Engineer: The target is the sensor histidine kinase NatK-like C-terminal domain-containing protein from Oscillibacter sp.

Target sequence: MLSGNRVMDAVISLRMMEAKRSFIRFETKLVLPERIPLSDVIFASLVGNLLDNAVEACKKLPEEDREIQFEIRPWKQMLYIYCANSSDGAYQLGTRGVLLTTKQSSGHGIGVRRMREIVEQTGGTCQFEPEDKRFTVSIMIPLEENQA

Starting minibinder: SLEEKIAELRKKVRKNMRKLLKIFRKARRENGGDPDSFRRVRRVPPPPANGGSFFAFEEIMDELYEKMRKLAREILRLRLAQ

Co-folded model of the target and the binder:
Amino acid sequence: MLSGNRVMDAVISLRMMEAKRSFIRFETKLVLPERIPLSDVIFASLVGNLLDNAVEACKKLPEEDREIQFEIRPWKQMLYIYCANSSDGAYQLGTRGVLLTTKQSSGHGIGVRRMREIVEQTGGTCQFEPEDKRFTVSIMIPLEENQA
Amino acid sequence: SLEEKIAELRKKVRKNMRKLLKIFRKARRENGGDPDSFRRVRRVPPPPANGGSFFAFEEIMDELYEKMRKLAREILRLRLAQ
């Protein structure tokens, strides 16, 4: 049976390899809990899509500017996920400036809506911060089953 | 109604969770450098420059966490009363 740790390691390792091939400095700090309130497949999809979006955004920059910071760690009965990448600041914004998507690479990117839906099903929340030179995603997921 | 009260409490929980995320971001900025410049954050991780500030962030974060736990208990109490 696949554990969340092993599936997650594979997902992250593949993206680290792609980042290396694309001359992206990839800083990571991972402390994974044994269980989270998402299936291993859905959680791996969330993390994979976070990193894919970050890699694609970095590839639009000169090689010397490409960086990704990625962190997963528990805090009390919460799981904190952080992903920040270098950015060219060219975001697609919808009505009232709401971020629509980060899909600028293949046209098959993950919508902000789907990522928010996954996180909100856990009772958690996510924040997206599009800045001139940096794009940040911050996620908080409660680890207790009786969350509000 | 009870459903409306539960929904209001859930909104408060999520609001506090968003406040926690903002504090995590602020703590990272003070420990890791300028959030607007990716390059300035990474060379050598400094020791937490906020030894005292980190304690202040911990207290605020603990208070928010405990508030959320109180709200979650009240939600459970109301659901069991139905």

Analyst: All structures and binding changes here are computational predictions, not experimental observations.

Engineer: What comes of swapping Ile6 to Val, Arg14 to Lys and Arg18 to Gln in the binder's first helix?

Analyst: The step is predicted to be neutral, so the start remains the baseline. Lys14 gains a salt bridge with target Glu120, while Gln18 keeps the arginine's contacts with target Thr125 and Gln127. Position 6 has no steady contact either way.

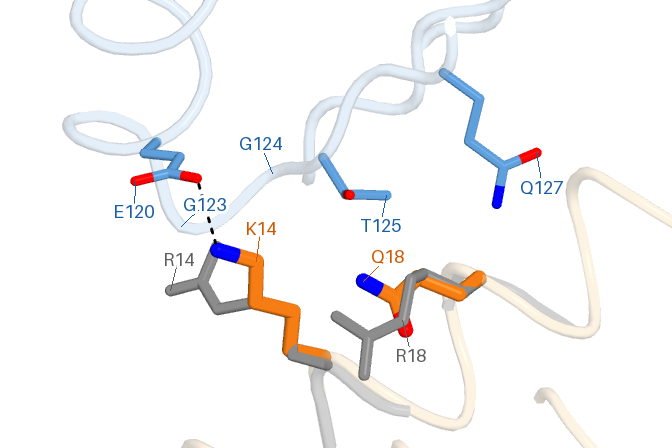
Arg18 to Gln and Arg14 to Lys near target Glu120, Thr125 and Gln127, with old side chains gray, new ones orange and target residues blue. In every panel, a dashed line is a polar contact in that particular model; the text goes by what most predictions agree on, which may be fewer bonds.

Engineer: And Arg14 to Lys with Phe24 to Tyr, plus Pro35 to Lys in the loop?

Analyst: That ranks higher and becomes the baseline. Tyr24 still lies against target Trp75, Tyr80 and Met140, and adds a hydrogen bond to Arg73, so a hydroxyl seems to suit this hydrophobic patch's polar edge. Lys14 pairs with target Glu120. Where proline made little contact, Lys35 engages target Glu27, Gln69 and Arg134. No single swap can take the credit.

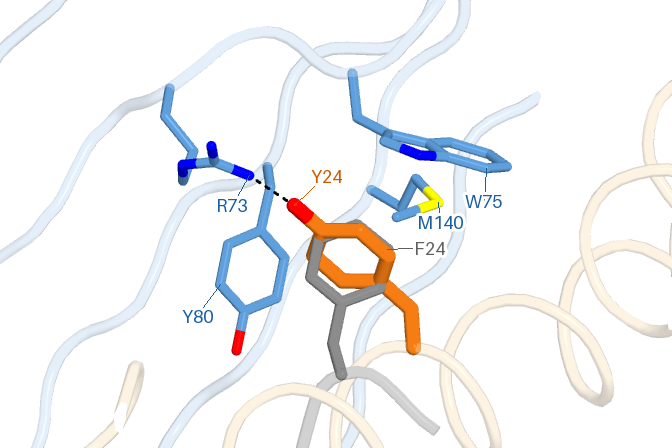
Phe24 to Tyr beside target Arg73, Trp75, Tyr80 and Met140.

Engineer: What about Arg18 to Phe, Lys22 to Val and Arg28 to Gln, all in the first helix?

Analyst: Together they are predicted to be beneficial, and they carry forward into the baseline. Arg28 paired with target Glu71 but sat near the positive Arg73. Gln28 instead hydrogen-bonds to target Tyr80 and rests against it and Tyr82, plausibly relieving repulsion. Phe18 leans on target Gln127 rather than Thr125, position 22 stays marginal, and binder Asp34 gains a salt bridge with target Arg134.

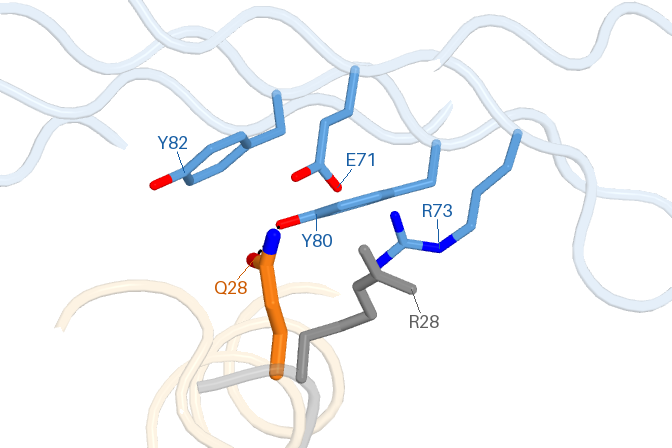
Arg28 to Gln among target Glu71, Arg73, Tyr80 and Tyr82.

Engineer: How do Asp34 to Leu and Ser37 to Asn in the loop fare, with Tyr65 to Phe in the second helix?

Analyst: They rank far lower, with no reliable binding pose. In the baseline, Asp34 bonds to target Tyr82 and Arg134, Ser37 to target Glu67, and Tyr65 to the backbone of target Gln77. Leucine and phenylalanine side chains cannot make such bonds, which may explain the drop.

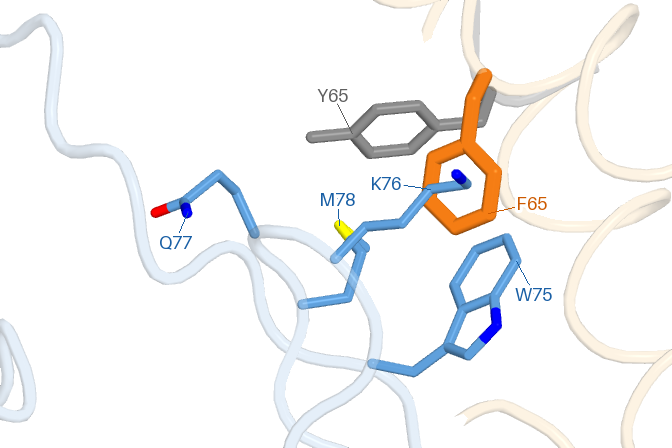
Tyr65 to Phe, overlaid on the baseline pose, near target Trp75, Lys76, Gln77 and Met78.

Engineer: Suppose Tyr65 to Phe comes with Phe18 to Gln and Leu21 to Phe.

Analyst: The prediction is strongly deleterious, and the binder cannot be placed with confidence. Leu21, on the first helix, nestles against the target's sheet, including Tyr80, Ser138 and Met140, where a ring may be too bulky. Losing Phe18's packing or Tyr65's hydroxyl could also contribute.

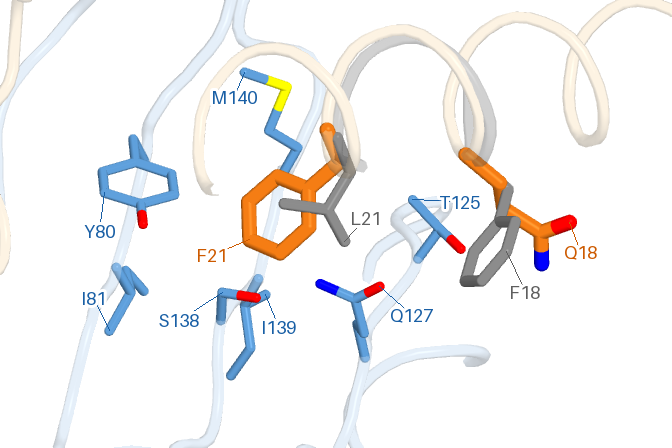
Leu21 to Phe and Phe18 to Gln, overlaid on the baseline pose, near target Tyr80, Gln127 and Met140.

Engineer: What happens with Lys14 to Tyr, Asp34 to Glu and Phe38 to Leu?

Analyst: The design ranks far lower and adopts a different pose. Tyr14 meets target Met78 instead of Glu120, and neither swapped loop residue holds a steady contact. Phe38 covered a broad target patch including Ile68, Gln69, Ala84 and Arg134, which leucine may be too small to span.

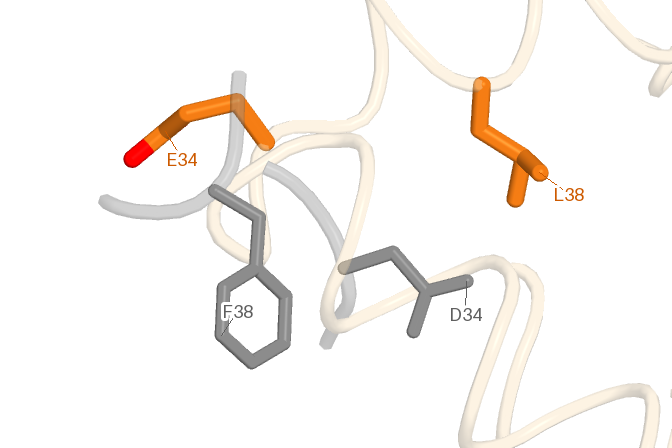
Phe38 to Leu and Asp34 to Glu, with the baseline overlaid on the variant's pose.

Engineer: And Gly33 to Gln and Ser37 to Asp in the loop, with Arg79 to Leu in the second helix?

Analyst: This step is predicted to be strongly deleterious, leaving no dependable pose. Aspartate would put a negative charge where Ser37 bonds to target Glu67, suggesting repulsion. Gly33 and Arg79 only graze the target, though glycine may help the loop take its shape.

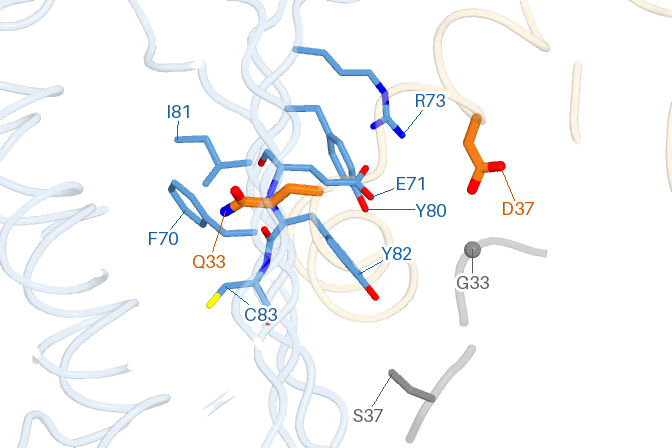
Ser37 to Asp and Gly33 to Gln, overlaid on the baseline pose, near target Glu71, Arg73, Tyr80 and Tyr82.

Engineer: How about Leu21 to Val, Asp34 to Gly and Met68 to Leu?

Analyst: It ranks far lower, and its placement is uncertain. Valine may underfill Leu21's site on the sheet, while glycine removes the carboxylate that pairs with target Arg134. The second helix's contact from Met68 to target Met78 could change too.

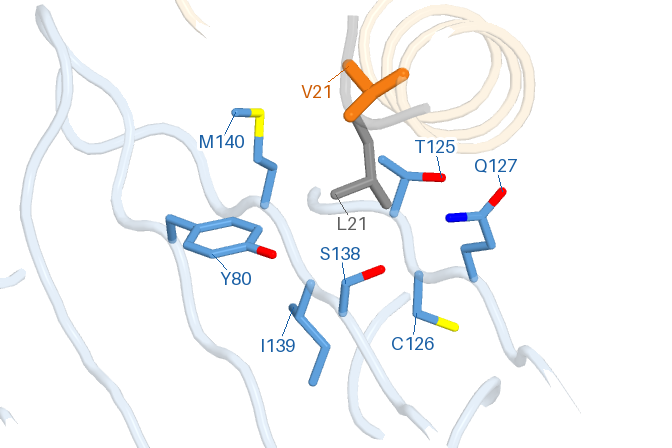
Leu21 to Val, overlaid on the baseline pose, against target Tyr80, Thr125, Ser138 and Met140.

Engineer: What do Lys14 to Glu, Lys35 to Ile and Tyr65 to Arg do?

Analyst: They are predicted to be highly deleterious, with no trustworthy pose. Charge is a plausible cause: Glu14 would face target Glu120, and Arg65 would replace an aromatic ring beside target Lys76. Lys35 makes little contact in this baseline.

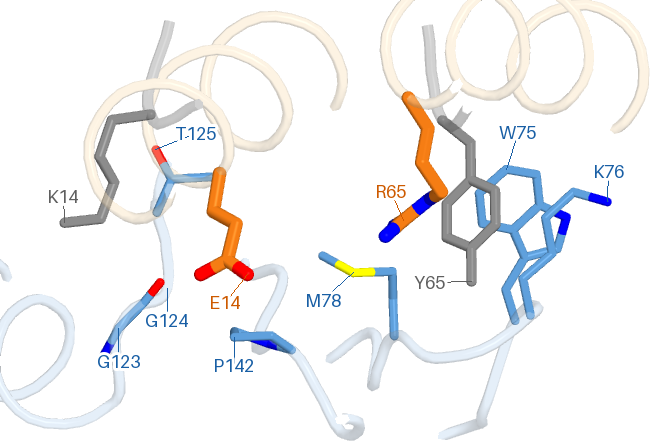
Tyr65 to Arg and Lys14 to Glu, overlaid on the baseline pose, near target Trp75, Lys76, Met78 and Gly123.

Engineer: And Leu20 to Met and Arg29 to Tyr in the first helix, with Arg79 to Lys?

Analyst: That ranks lower. Met20 touches target Met78 in place of Trp75 and Met140, and Tyr29 gives up salt bridges with target Glu129 and Glu131. The binder's loop also loses the bonds from Asp34 to target Arg134 and from Ser37 to target Glu67. Any of these could matter, while position 79 stays peripheral.

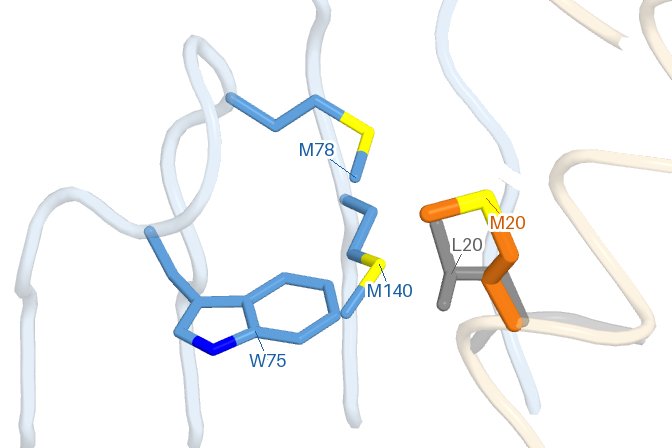
Leu20 to Met beside target Trp75, Met78 and Met140.

Engineer: Where do Lys14 to Glu, Gln28 to Ser and Arg79 to Ala land?

Analyst: Far lower than the baseline, without a reliable pose. Glu14 again reverses the charge facing target Glu120, and serine is probably too short to reproduce Gln28's contacts with target Tyr80 and Tyr82.

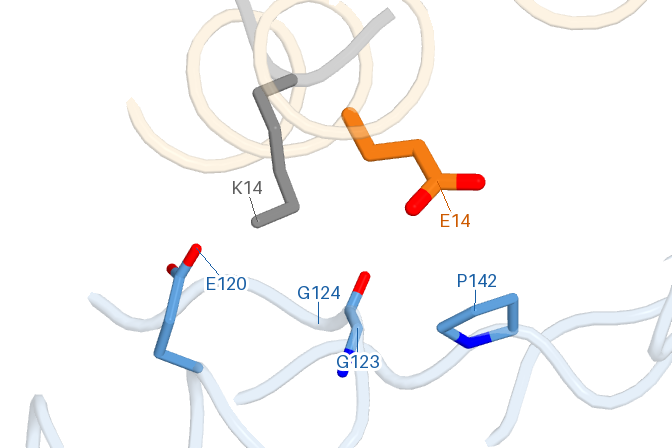
Lys14 to Glu, overlaid on the baseline pose, near target Glu120 and Gly123.

Engineer: What about Phe18 to Gln and Leu21 to Phe, now with Tyr24 to Leu?

Analyst: The combination is predicted to be strongly deleterious, and the pose shifts. Gln18 only brushes target Gln127, and Phe21 loses the leucine's reach to target Thr125, Cys126, Ile139 and Met140. Leu24 keeps only target Trp75, with no bond to Arg73. Moving the ring from position 24 to 21 seems to spoil the helix's fit.

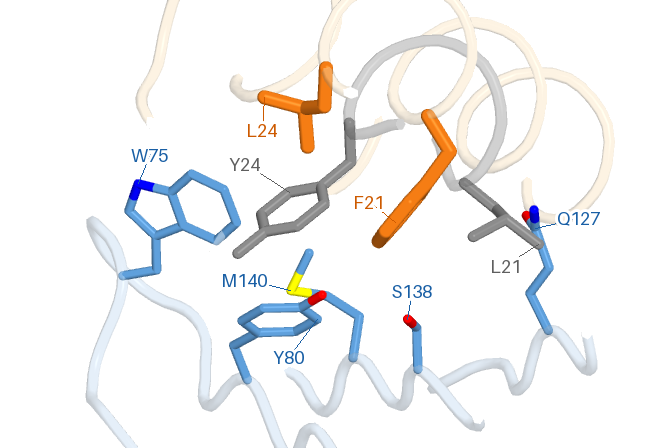
Leu21 to Phe and Tyr24 to Leu near target Trp75, Tyr80 and Met140, with the baseline overlaid on the variant's pose.

Engineer: How do Met17 to Ala, Gln28 to Arg and Tyr65 to Phe compare?

Analyst: They rank far lower, with a shifted pose. Met17 reached from the first helix to target Met78, Gly124, Thr125 and Pro142, but alanine retains only Thr125. Arg28 trades the target's tyrosines for Glu71, and Phe65 loses target Trp75 and the Gln77 backbone bond. Every step with Phe65 ranks far lower, suggesting that the hydroxyl matters, though none isolates it.

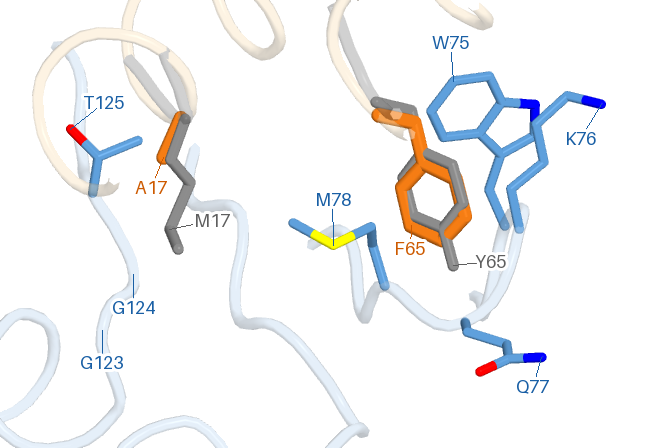
Tyr65 to Phe and Met17 to Ala near target Trp75, Gln77, Met78 and Thr125.

Engineer: And Tyr24 to Lys, Gln28 to Tyr and Arg79 to Val?

Analyst: A strongly deleterious effect is predicted, and the pose is unresolved. Lys24 would remove a ring from the hydrophobic patch and bring positive charge toward target Arg73. Tyr28 might crowd target Tyr80 and Tyr82.

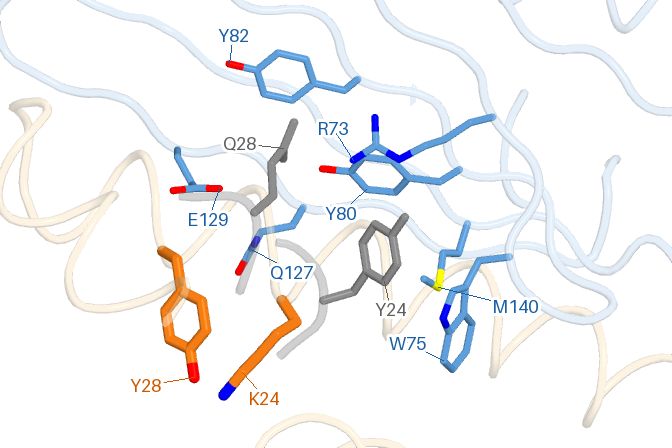
Tyr24 to Lys and Gln28 to Tyr, overlaid on the baseline pose, near target Arg73, Trp75, Tyr80 and Tyr82.

Engineer: What follows from Leu20 to Phe, Arg25 to Glu and Phe38 to Val?

Analyst: The variant ranks far lower and cannot be placed reliably. Glu25 would turn the first helix's salt bridge with target Glu129 into likely repulsion. Valine probably covers less of Phe38's patch, and Phe20 may crowd target Trp75 and Met140.

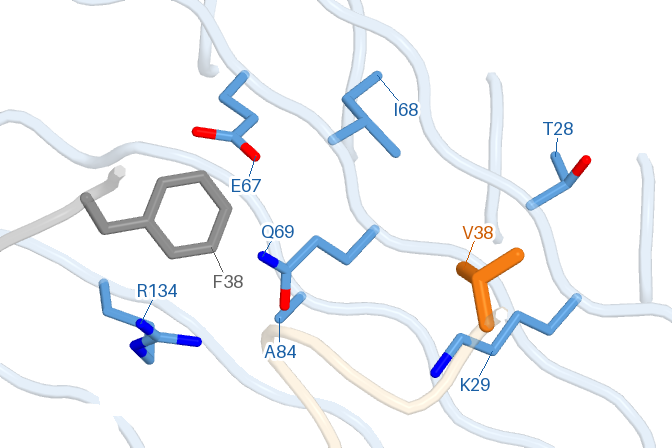
Phe38 to Val, overlaid on the baseline pose, near target Ile68, Gln69, Ala84 and Arg134.

Engineer: How about Tyr24 to Asn, with Arg39 to Asn and Arg43 to His in the loop?

Analyst: That step is predicted to be highly deleterious, with no dependable pose. Asn24 probably cannot replace the ring against target Trp75, Tyr80 and Met140, and Asn39 lacks the charge that paired with target Glu131. Arg43 has no steady target contact to lose.

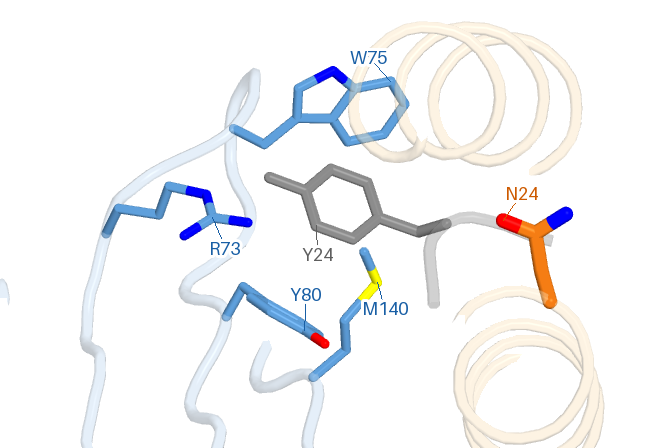
Tyr24 to Asn, overlaid on the baseline pose, near target Arg73, Trp75, Tyr80 and Met140.

Engineer: Which design is best overall?

Analyst: The baseline from the third step, which ranks far higher than the start. It carries Arg14 to Lys, Arg18 to Phe, Lys22 to Val, Phe24 to Tyr, Arg28 to Gln and Pro35 to Lys.

Its sequence: SLEEKIAELRKKVKKNMFKLLVIYRKAQRENGGDKDSFRRVRRVPPPPANGGSFFAFEEIMDELYEKMRKLAREILRLRLAQ

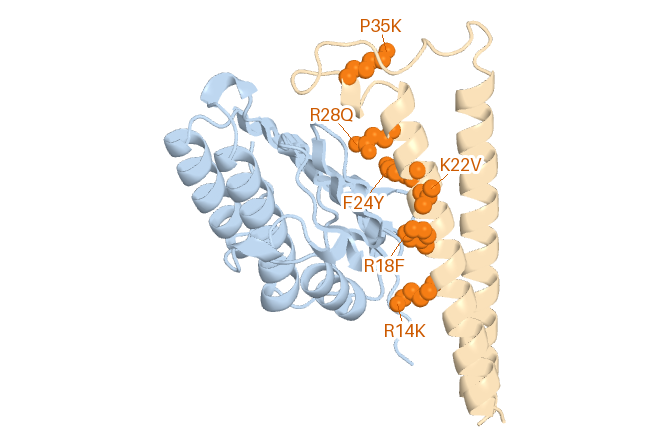
The final complex, with the target pale blue, the binder pale orange and side chains that differ from the start as orange spheres.

Engineer: So what does this target want from a binder?

Analyst: The swaps come in groups, so individual preferences are inferred. The predictions favor a hydrophobic helix face of Met17, Leu20 and Leu21 against the target's sheet, with Tyr24 and an uncharged Gln28 combining packing and hydrogen bonds around target Arg73 and Tyr80. They favor an aromatic Phe38 in the loop, supported by polar Asp34 and Ser37, and Tyr65 on the second helix against target Trp75 through Met78. Positive side chains suit binder position 14, facing target Glu120, and positions 25, 29 and 39, near target Glu129 and Glu131.

The predictions argue against resizing binder Leu21, shortening Met17, removing the rings at 24 and 38 or the hydroxyl at 65, and placing acids at 14, 25 or 37, opposite the target's glutamates.